User: What surface does this antibody Fv cover on its target, a Bacteroidota phosphoribosylpyrophosphate synthetase, possibly just one domain of it?

Target: MENYDTLSEAISNLQTRGYTVDFNLKEKHLECNALKLKIHPEDFDVDEMHRFEGMSSTDDNSVLYAISSKNGIKGLLVDAYGVYAENISEAMRKKLR

Starting antibody: VH: QVQLVESGGGVVQPGRSLRLSCAASGFTLSDYYMHWVRQAPGKGLEWVAIIYPDGNEKYYADSVKGRFTISRDNSKNTLHLQMNSLRAEDTAIYYCARETYDESGGEHTTMMDVWGQGTTVTVSS VL: QSVLTQPPSVSEAPRQRVTISCSGSSSNIYLLLANWYQQFPGKAPKLLIYYGNKRPSGVSDRFSGSKSGTSASLAISGLQSEDEAYYYCAANDYKSYTTVFGGGTKLTVL

In silico complex, binder last:
Amino acid sequence: MENYDTLSEAISNLQTRGYTVDFNLKEKHLECNALKLKIHPEDFDVDEMHRFEGMSSTDDNSVLYAISSKNGIKGLLVDAYGVYAENISEAMRKKLR
Amino acid sequence: QVQLVESGGGVVQPGRSLRLSCAASGFTLSDYYMHWVRQAPGKGLEWVAIIYPDGNEKYYADSVKGRFTISRDNSKNTLHLQMNSLRAEDTAIYYCARETYDESGGEHTTMMDVWGQGTTVTVSS
Amino acid sequence: QSVLTQPPSVSEAPRQRVTISCSGSSSNIYLLLANWYQQFPGKAPKLLIYYGNKRPSGVSDRFSGSKSGTSASLAISGLQSEDEAYYYCAANDYKSYTTVFGGGTKLTVL
């Protein structure tokens, strides 16, 4: 049985482990605007997935993905409220299970 | 036949303003990330500013923030740099550059693939 | 502001290999996606390498890029006199949304 860390503690820990890019989820790819980077589903893997259940509101319900690309890009994707699940391609959905 | 041509350089006194233009041909300028990059005499390249496609996202080097404004005129297919409160250290050749996605392969990334020949700005008293 | 550090100059004999290094002053600089530019005197810069190790069409395979987590490098093999130029690395600062150039390296072919 595992204890949950807070979302902010998990983010900080993963960032010290090299997951420093902030990803956004688009319909068919991951994106980082600061790096002008798009990564398609065949080119990344989810290394870790962490779920967080808040004590006070649905704003605390989040999924944190630690993601690596085949070319060594490492970053984080935060999915609050499962908003992405209905607006993404099947290939993306399969990668984010 | 993709081309960028800068204009509007000249000699000005410190504290004055100057507006640079960059005319684009062979492509629609607003579809791309566009940059200004400068080079002081005998010095290296210094990045100045970027404007993002489709949006009003604009970012600046700390050395010019608050004094320079990047913009574009879509009807004339031109990029601009409004330079206010000019200083001697702004003396440089100013290049405009296009940044585009390389969509070959699985990870899509960008590159500054097209550069103009530059326009010279001299700020002296 | 973030800084990219390059050696100010390198030199090597014709047909030999030279490597130009690039390192960042801040963890916000993403060197895995570094670009490299060649500049001849009086000319605009020309892209040689992007995404750390990719070559655009028309760039000789004598030019190659490599990357590690804290540095990037450009290698030029089979040196020719026409390779004498300045070489610049560039990378994005992903916190400030800015681009940073290195100070440039003058290559001399002996």

Reply: It covers the target's stretch from N33 to H40, flanked by T20, V21, S69, N71 and I73. Numbering is sequential along each chain, not by an antibody scheme. Every structure here, and every gain, loss or unchanged result, is computed rather than measured.

User: What happens with light-chain Y30K and Y51L?

Reply: The pair is predicted to impair binding. The tyrosines, in CDR-L1 and CDR-L2, cover target V21, L35, I73 and N71. The mutant cannot be placed reliably, and neither substitution can be singled out.

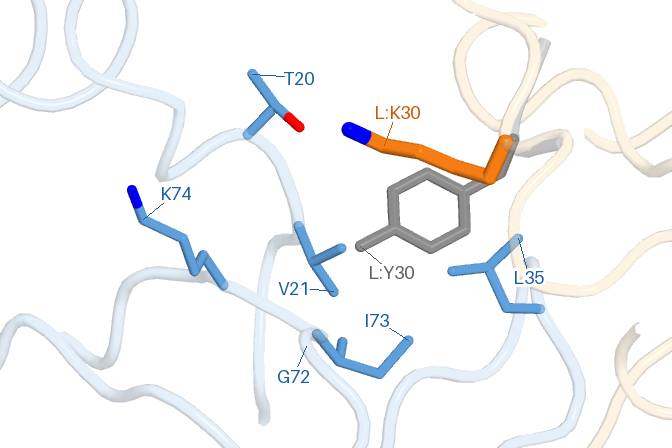
Light-chain Y30K is overlaid on the earlier pose near target V21, L35 and I73, with the old side chain gray, the new orange and target residues blue. Here and below, any dashes link polar atoms that lie close in one sampled model; the discussion ignores those that don't recur across predictions.

User: And heavy-chain Y52S with E99Q?

Reply: These are predicted to impair binding severely. Y52 in CDR-H2 hydrogen-bonds to the target's N33 backbone, and E99 in CDR-H3 forms a salt bridge with target K36. No dependable pose emerges, perhaps because serine lacks the reach and glutamine the charge.

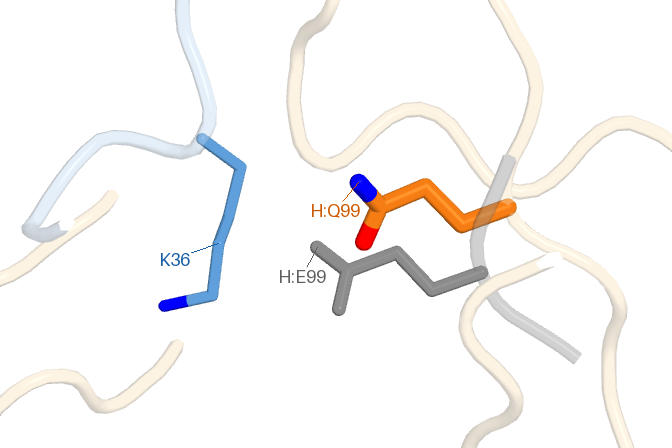
Heavy-chain E99Q is shown with target K36.

User: What about heavy-chain H108E?

Reply: It is predicted to improve binding. This CDR-H3 position keeps its backbone hydrogen bond with target K38, while glutamate adds contact with that lysine and a hydrogen bond to target H40. Heavy-chain Y101 also gains a bond to the target's K36 backbone. An acid plausibly suits these basic neighbors. This mutant becomes the working design.

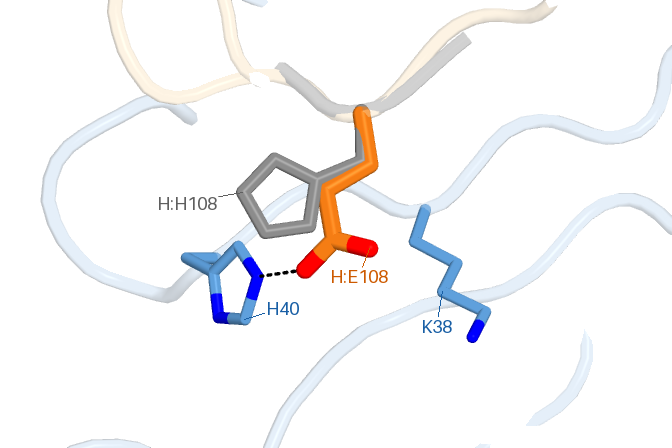
Heavy-chain H108E is shown with target K38 and H40.

User: How do heavy-chain E99K and light-chain Y97R fare?

Reply: They are predicted to impair binding sharply. Y97 in CDR-L3 normally rests against target N33 and A34, and lysine replaces the acid paired with target K36. Charge repulsion is plausible, but the mutant has no trustworthy pose.

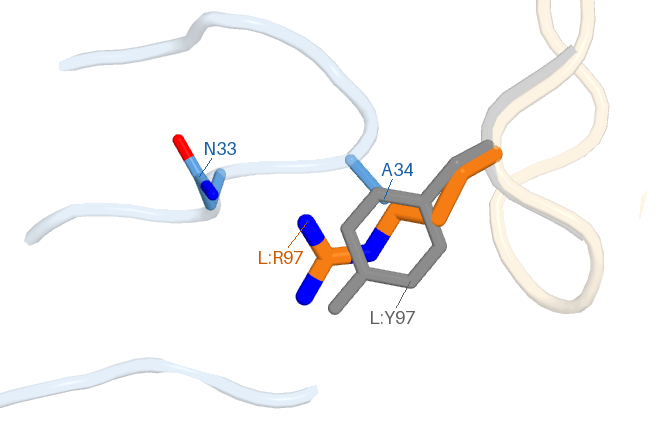
Light-chain Y97R is overlaid on the earlier pose by target N33 and A34.

User: Heavy-chain E107D with light-chain Y97G?

Reply: This combination is predicted to impair binding. E107 in CDR-H3 touches target I39 and N71 and hydrogen-bonds to S69. The shorter aspartate bonds to N71 instead and sits near the target's like-charged D43. Glycine leaves only a trace of contact with target A34, and heavy-chain Y101 loses its backbone bond. Either substitution could be responsible.

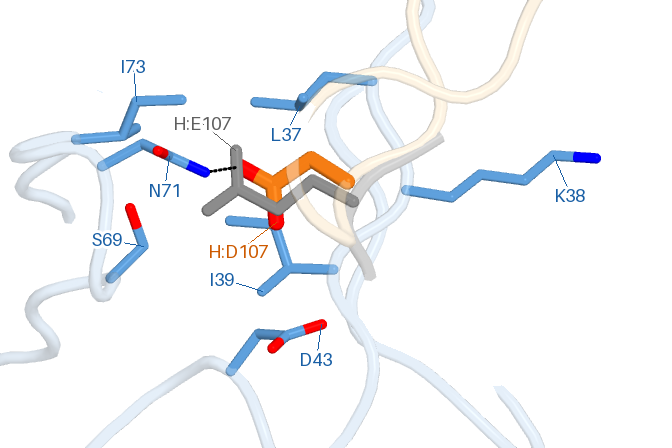
Heavy-chain E107D is shown among target I39, D43, S69 and N71.

User: What does heavy-chain T110L do?

Reply: Leucine here is predicted to impair binding. Both side chains lie against target K36 from CDR-H3, and light-chain Y51 even gains contact with target I73, so the contacts do not explain the loss.

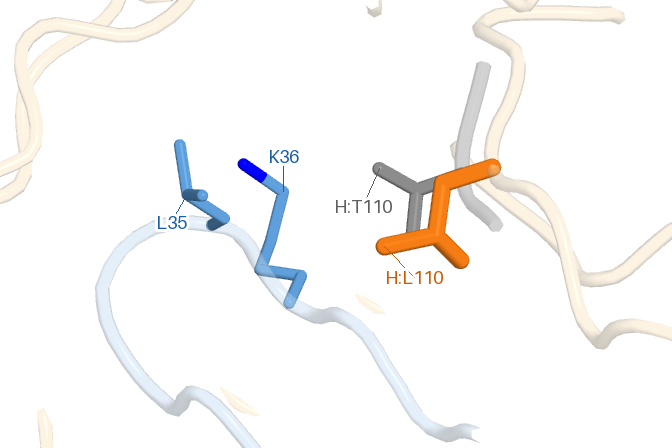
Heavy-chain T110L is shown with target L35 and K36.

User: And heavy-chain G105D with E107W?

Reply: Together they are predicted to impair binding greatly. G105 in CDR-H3 grazes target D43, so aspartate might be repelled, while tryptophan might crowd the space E107 occupies by target I39 and N71. The pose is too uncertain to tell.

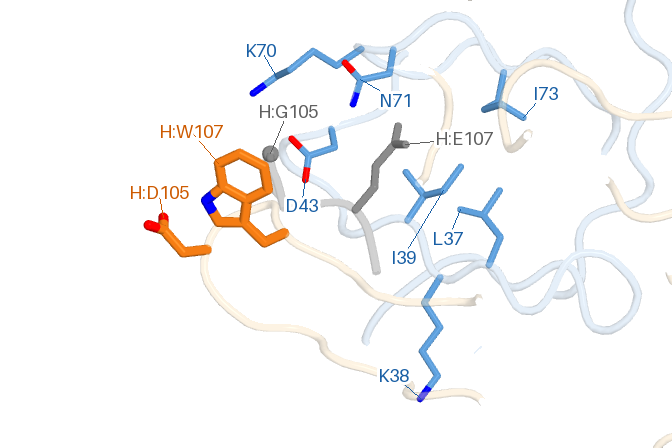
Heavy-chain G105D and E107W are overlaid on the earlier pose near target I39, D43 and N71.

User: What about heavy-chain Y52K and light-chain N92V?

Reply: This mutant is predicted to impair binding heavily. It removes the tyrosine bonded to target N33 and puts a nonpolar group in CDR-L3, where N92 skims target A34, L35 and K36. No reliable model shows which matters more.

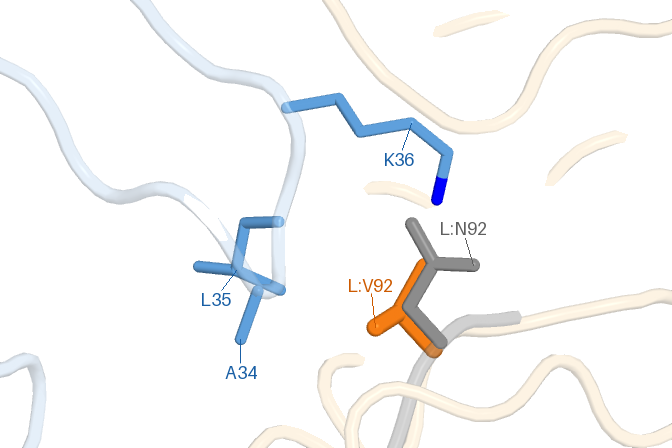
Light-chain N92V is overlaid on the earlier pose by target A34, L35 and K36.

User: Heavy-chain T109P with light-chain N92D?

Reply: The pair is predicted to improve binding. Aspartate turns a glancing contact into a salt bridge with target K36. Proline in CDR-H3, like threonine, only brushes target K36 and L37, and heavy-chain Y101 loses its bond to the K36 backbone. The new charge pairing is an appealing explanation, though proline may help by stiffening the loop. Both join the working design.

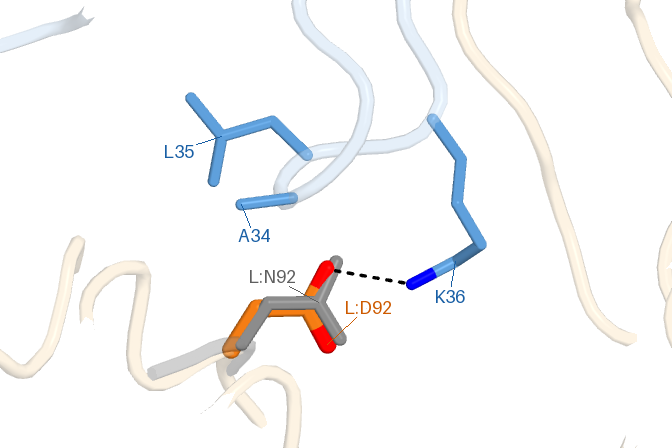
Light-chain N92D is shown with target A34, L35 and K36.

User: How about heavy-chain I50L and Y101K?

Reply: These are predicted to impair binding drastically. I50 in CDR-H2 lightly touches target K36, while Y101 in CDR-H3 lies against target K36 and K38. A lysine among lysines seems unfavorable, but the mutant cannot be positioned with confidence, and leucine may contribute.

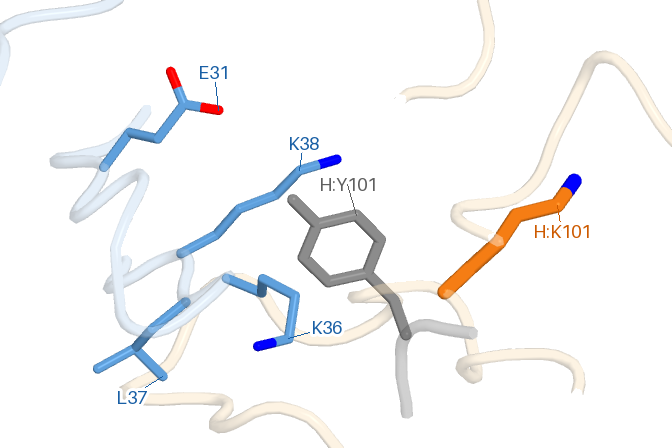
Heavy-chain Y101K is overlaid on the earlier pose near target K36 and K38.

User: And heavy-chain E57Q with light-chain Y51S?

Reply: They are predicted to improve binding. Glutamine in CDR-H2 keeps glutamate's hydrogen bond to target N33 without the charge. Serine gives up the tyrosine's contacts with target L37 and N71, so the contacts offer no clear reason for the gain. The working design takes both.

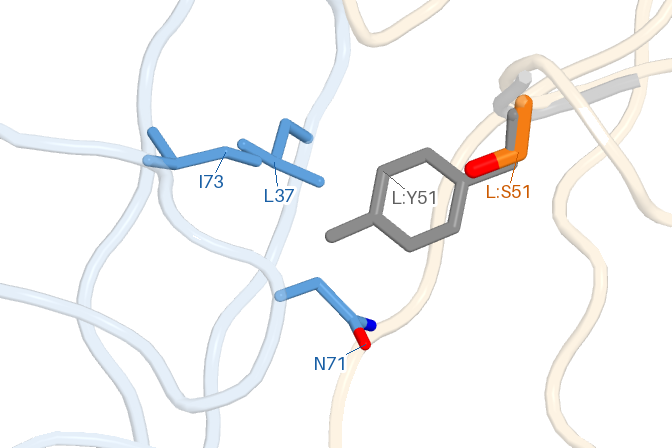
Light-chain Y51S is shown with target L37, N71 and I73.

User: What do light-chain Y30N and L33I do?

Reply: They are predicted to leave binding about the same. Both CDR-L1 positions keep target L35 but lose I73, and asparagine also loses V21. Possibly in compensation, heavy-chain T110 bonds to the target's K36 backbone and light-chain L32 meets target G72. Neither substitution is kept.

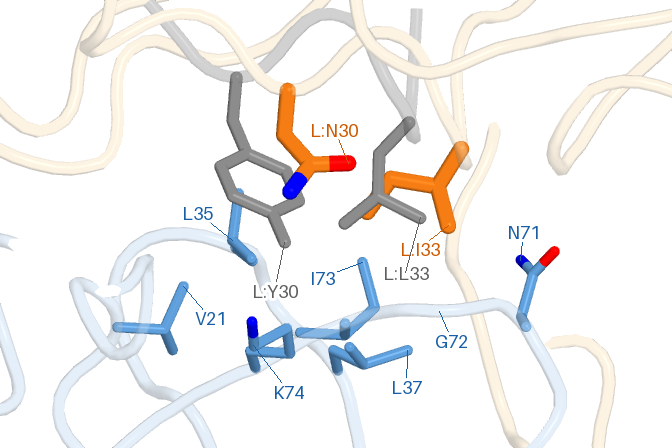
Light-chain Y30N and L33I are shown near target V21, L35 and I73.

User: Heavy-chain Y52R with E107D?

Reply: This pairing is predicted to impair binding severely. Arginine replaces the ring at target N33. Aspartate shortens E107, which now touches target L37 and hydrogen-bonds to N71 and, through its backbone, D43. With no credible pose, their effects cannot be separated.

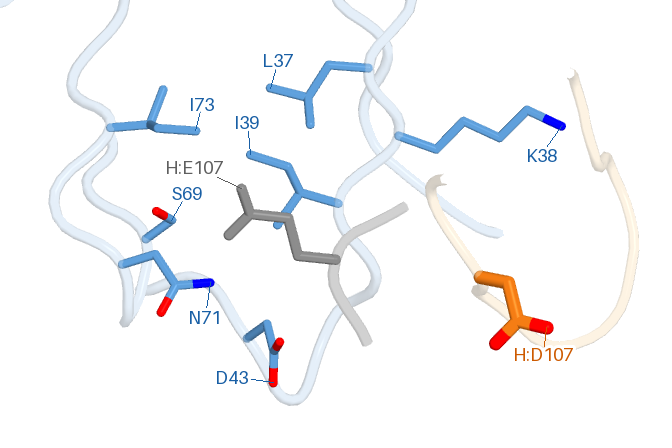
Heavy-chain E107D is overlaid on the earlier pose near target L37, D43 and N71.

User: What about heavy-chain Y101V?

Reply: Valine is predicted to impair binding. The tyrosine spans target K36, L37 and K38, whereas valine holds no consistent contact. It is probably too short to lie along the lysines' nonpolar stems.

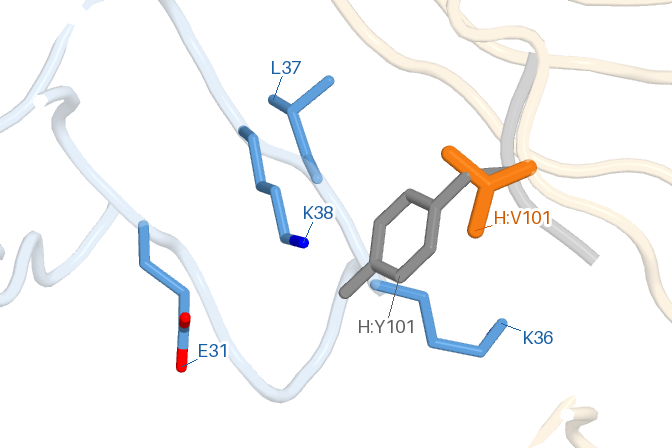
Heavy-chain Y101V is shown with target K36, L37 and K38.

User: And light-chain Y97F?

Reply: Binding is predicted to stay essentially level. Phenylalanine still covers target N33 and A34, suggesting that the hydroxyl is dispensable. Heavy-chain G106 and T110 gain hydrogen bonds to target E42 and K36, respectively, without net benefit. The working design keeps tyrosine.

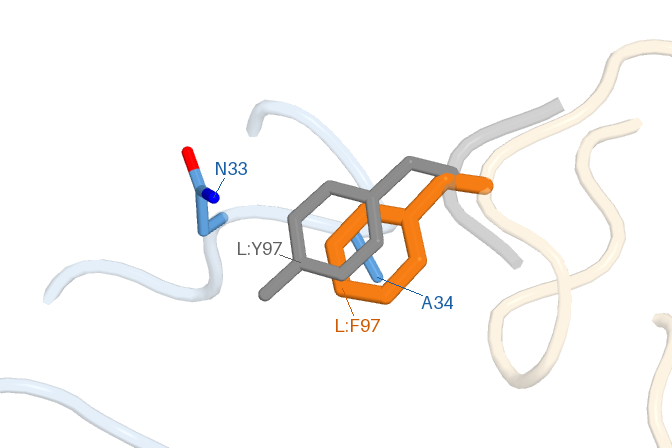
Light-chain Y97F is shown with target N33 and A34.

User: What does heavy-chain Y52L do?

Reply: It is predicted to impair binding greatly. Leucine loses both the packing against target N33 and the bond to its backbone, and heavy-chain Q57 loses its own bond to N33. The tyrosine appears to anchor this corner, consistent with the earlier paired mutants at this position.

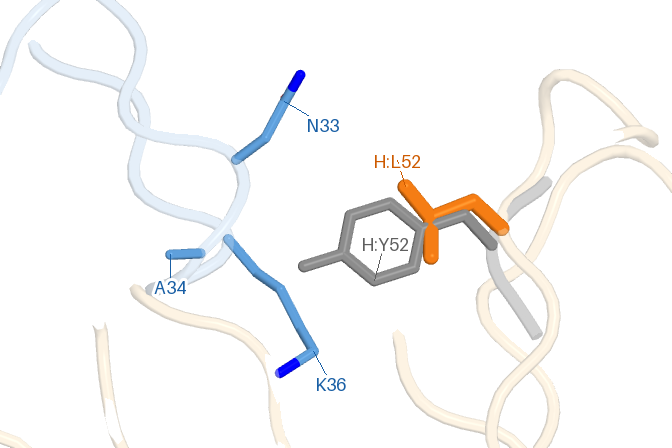
Heavy-chain Y52L is shown with target N33, A34 and K36.

User: Which design comes out best?

Reply: The one carrying heavy-chain E57Q, H108E and T109P with light-chain Y51S and N92D. It is predicted to bind far better than the starting antibody, with moderate confidence in the modelled interface.

Final antibody: VH: QVQLVESGGGVVQPGRSLRLSCAASGFTLSDYYMHWVRQAPGKGLEWVAIIYPDGNQKYYADSVKGRFTISRDNSKNTLHLQMNSLRAEDTAIYYCARETYDESGGEEPTMMDVWGQGTTVTVSS VL: QSVLTQPPSVSEAPRQRVTISCSGSSSNIYLLLANWYQQFPGKAPKLLIYSGNKRPSGVSDRFSGSKSGTSASLAISGLQSEDEAYYYCAADDYKSYTTVFGGGTKLTVL

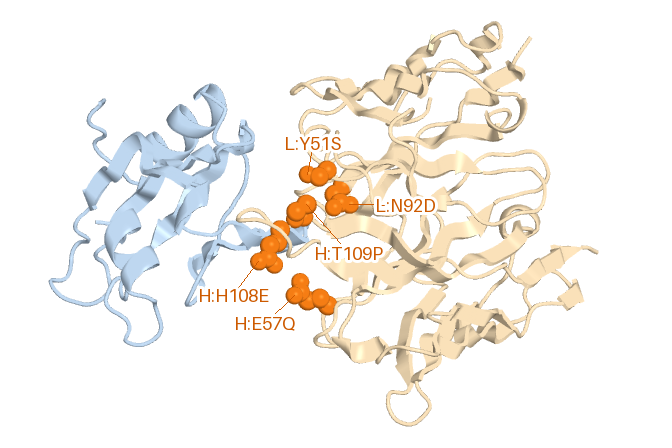
The final complex shows the target in pale blue and the antibody in pale orange, with substituted side chains as orange spheres.

User: What does this target want from a binder?

Reply: The predictions favor surrounding target K36 with acids, heavy-chain E99 and light-chain D92, and with rings, heavy-chain Y33 and Y101. They also favor heavy-chain E108 beside target K38 and H40, and heavy-chain Y52 at target N33. Either tyrosine or phenylalanine serves at light-chain 97, while the light-chain contacts with target V21 and I73 look more negotiable.

They disfavor leucine at heavy-chain 52 or 110 and valine at heavy-chain 101. On the weaker evidence of paired substitutions, they also argue against positive charges near target K36 and K38, an added acid beside target D43, and shortening or enlarging heavy-chain E107.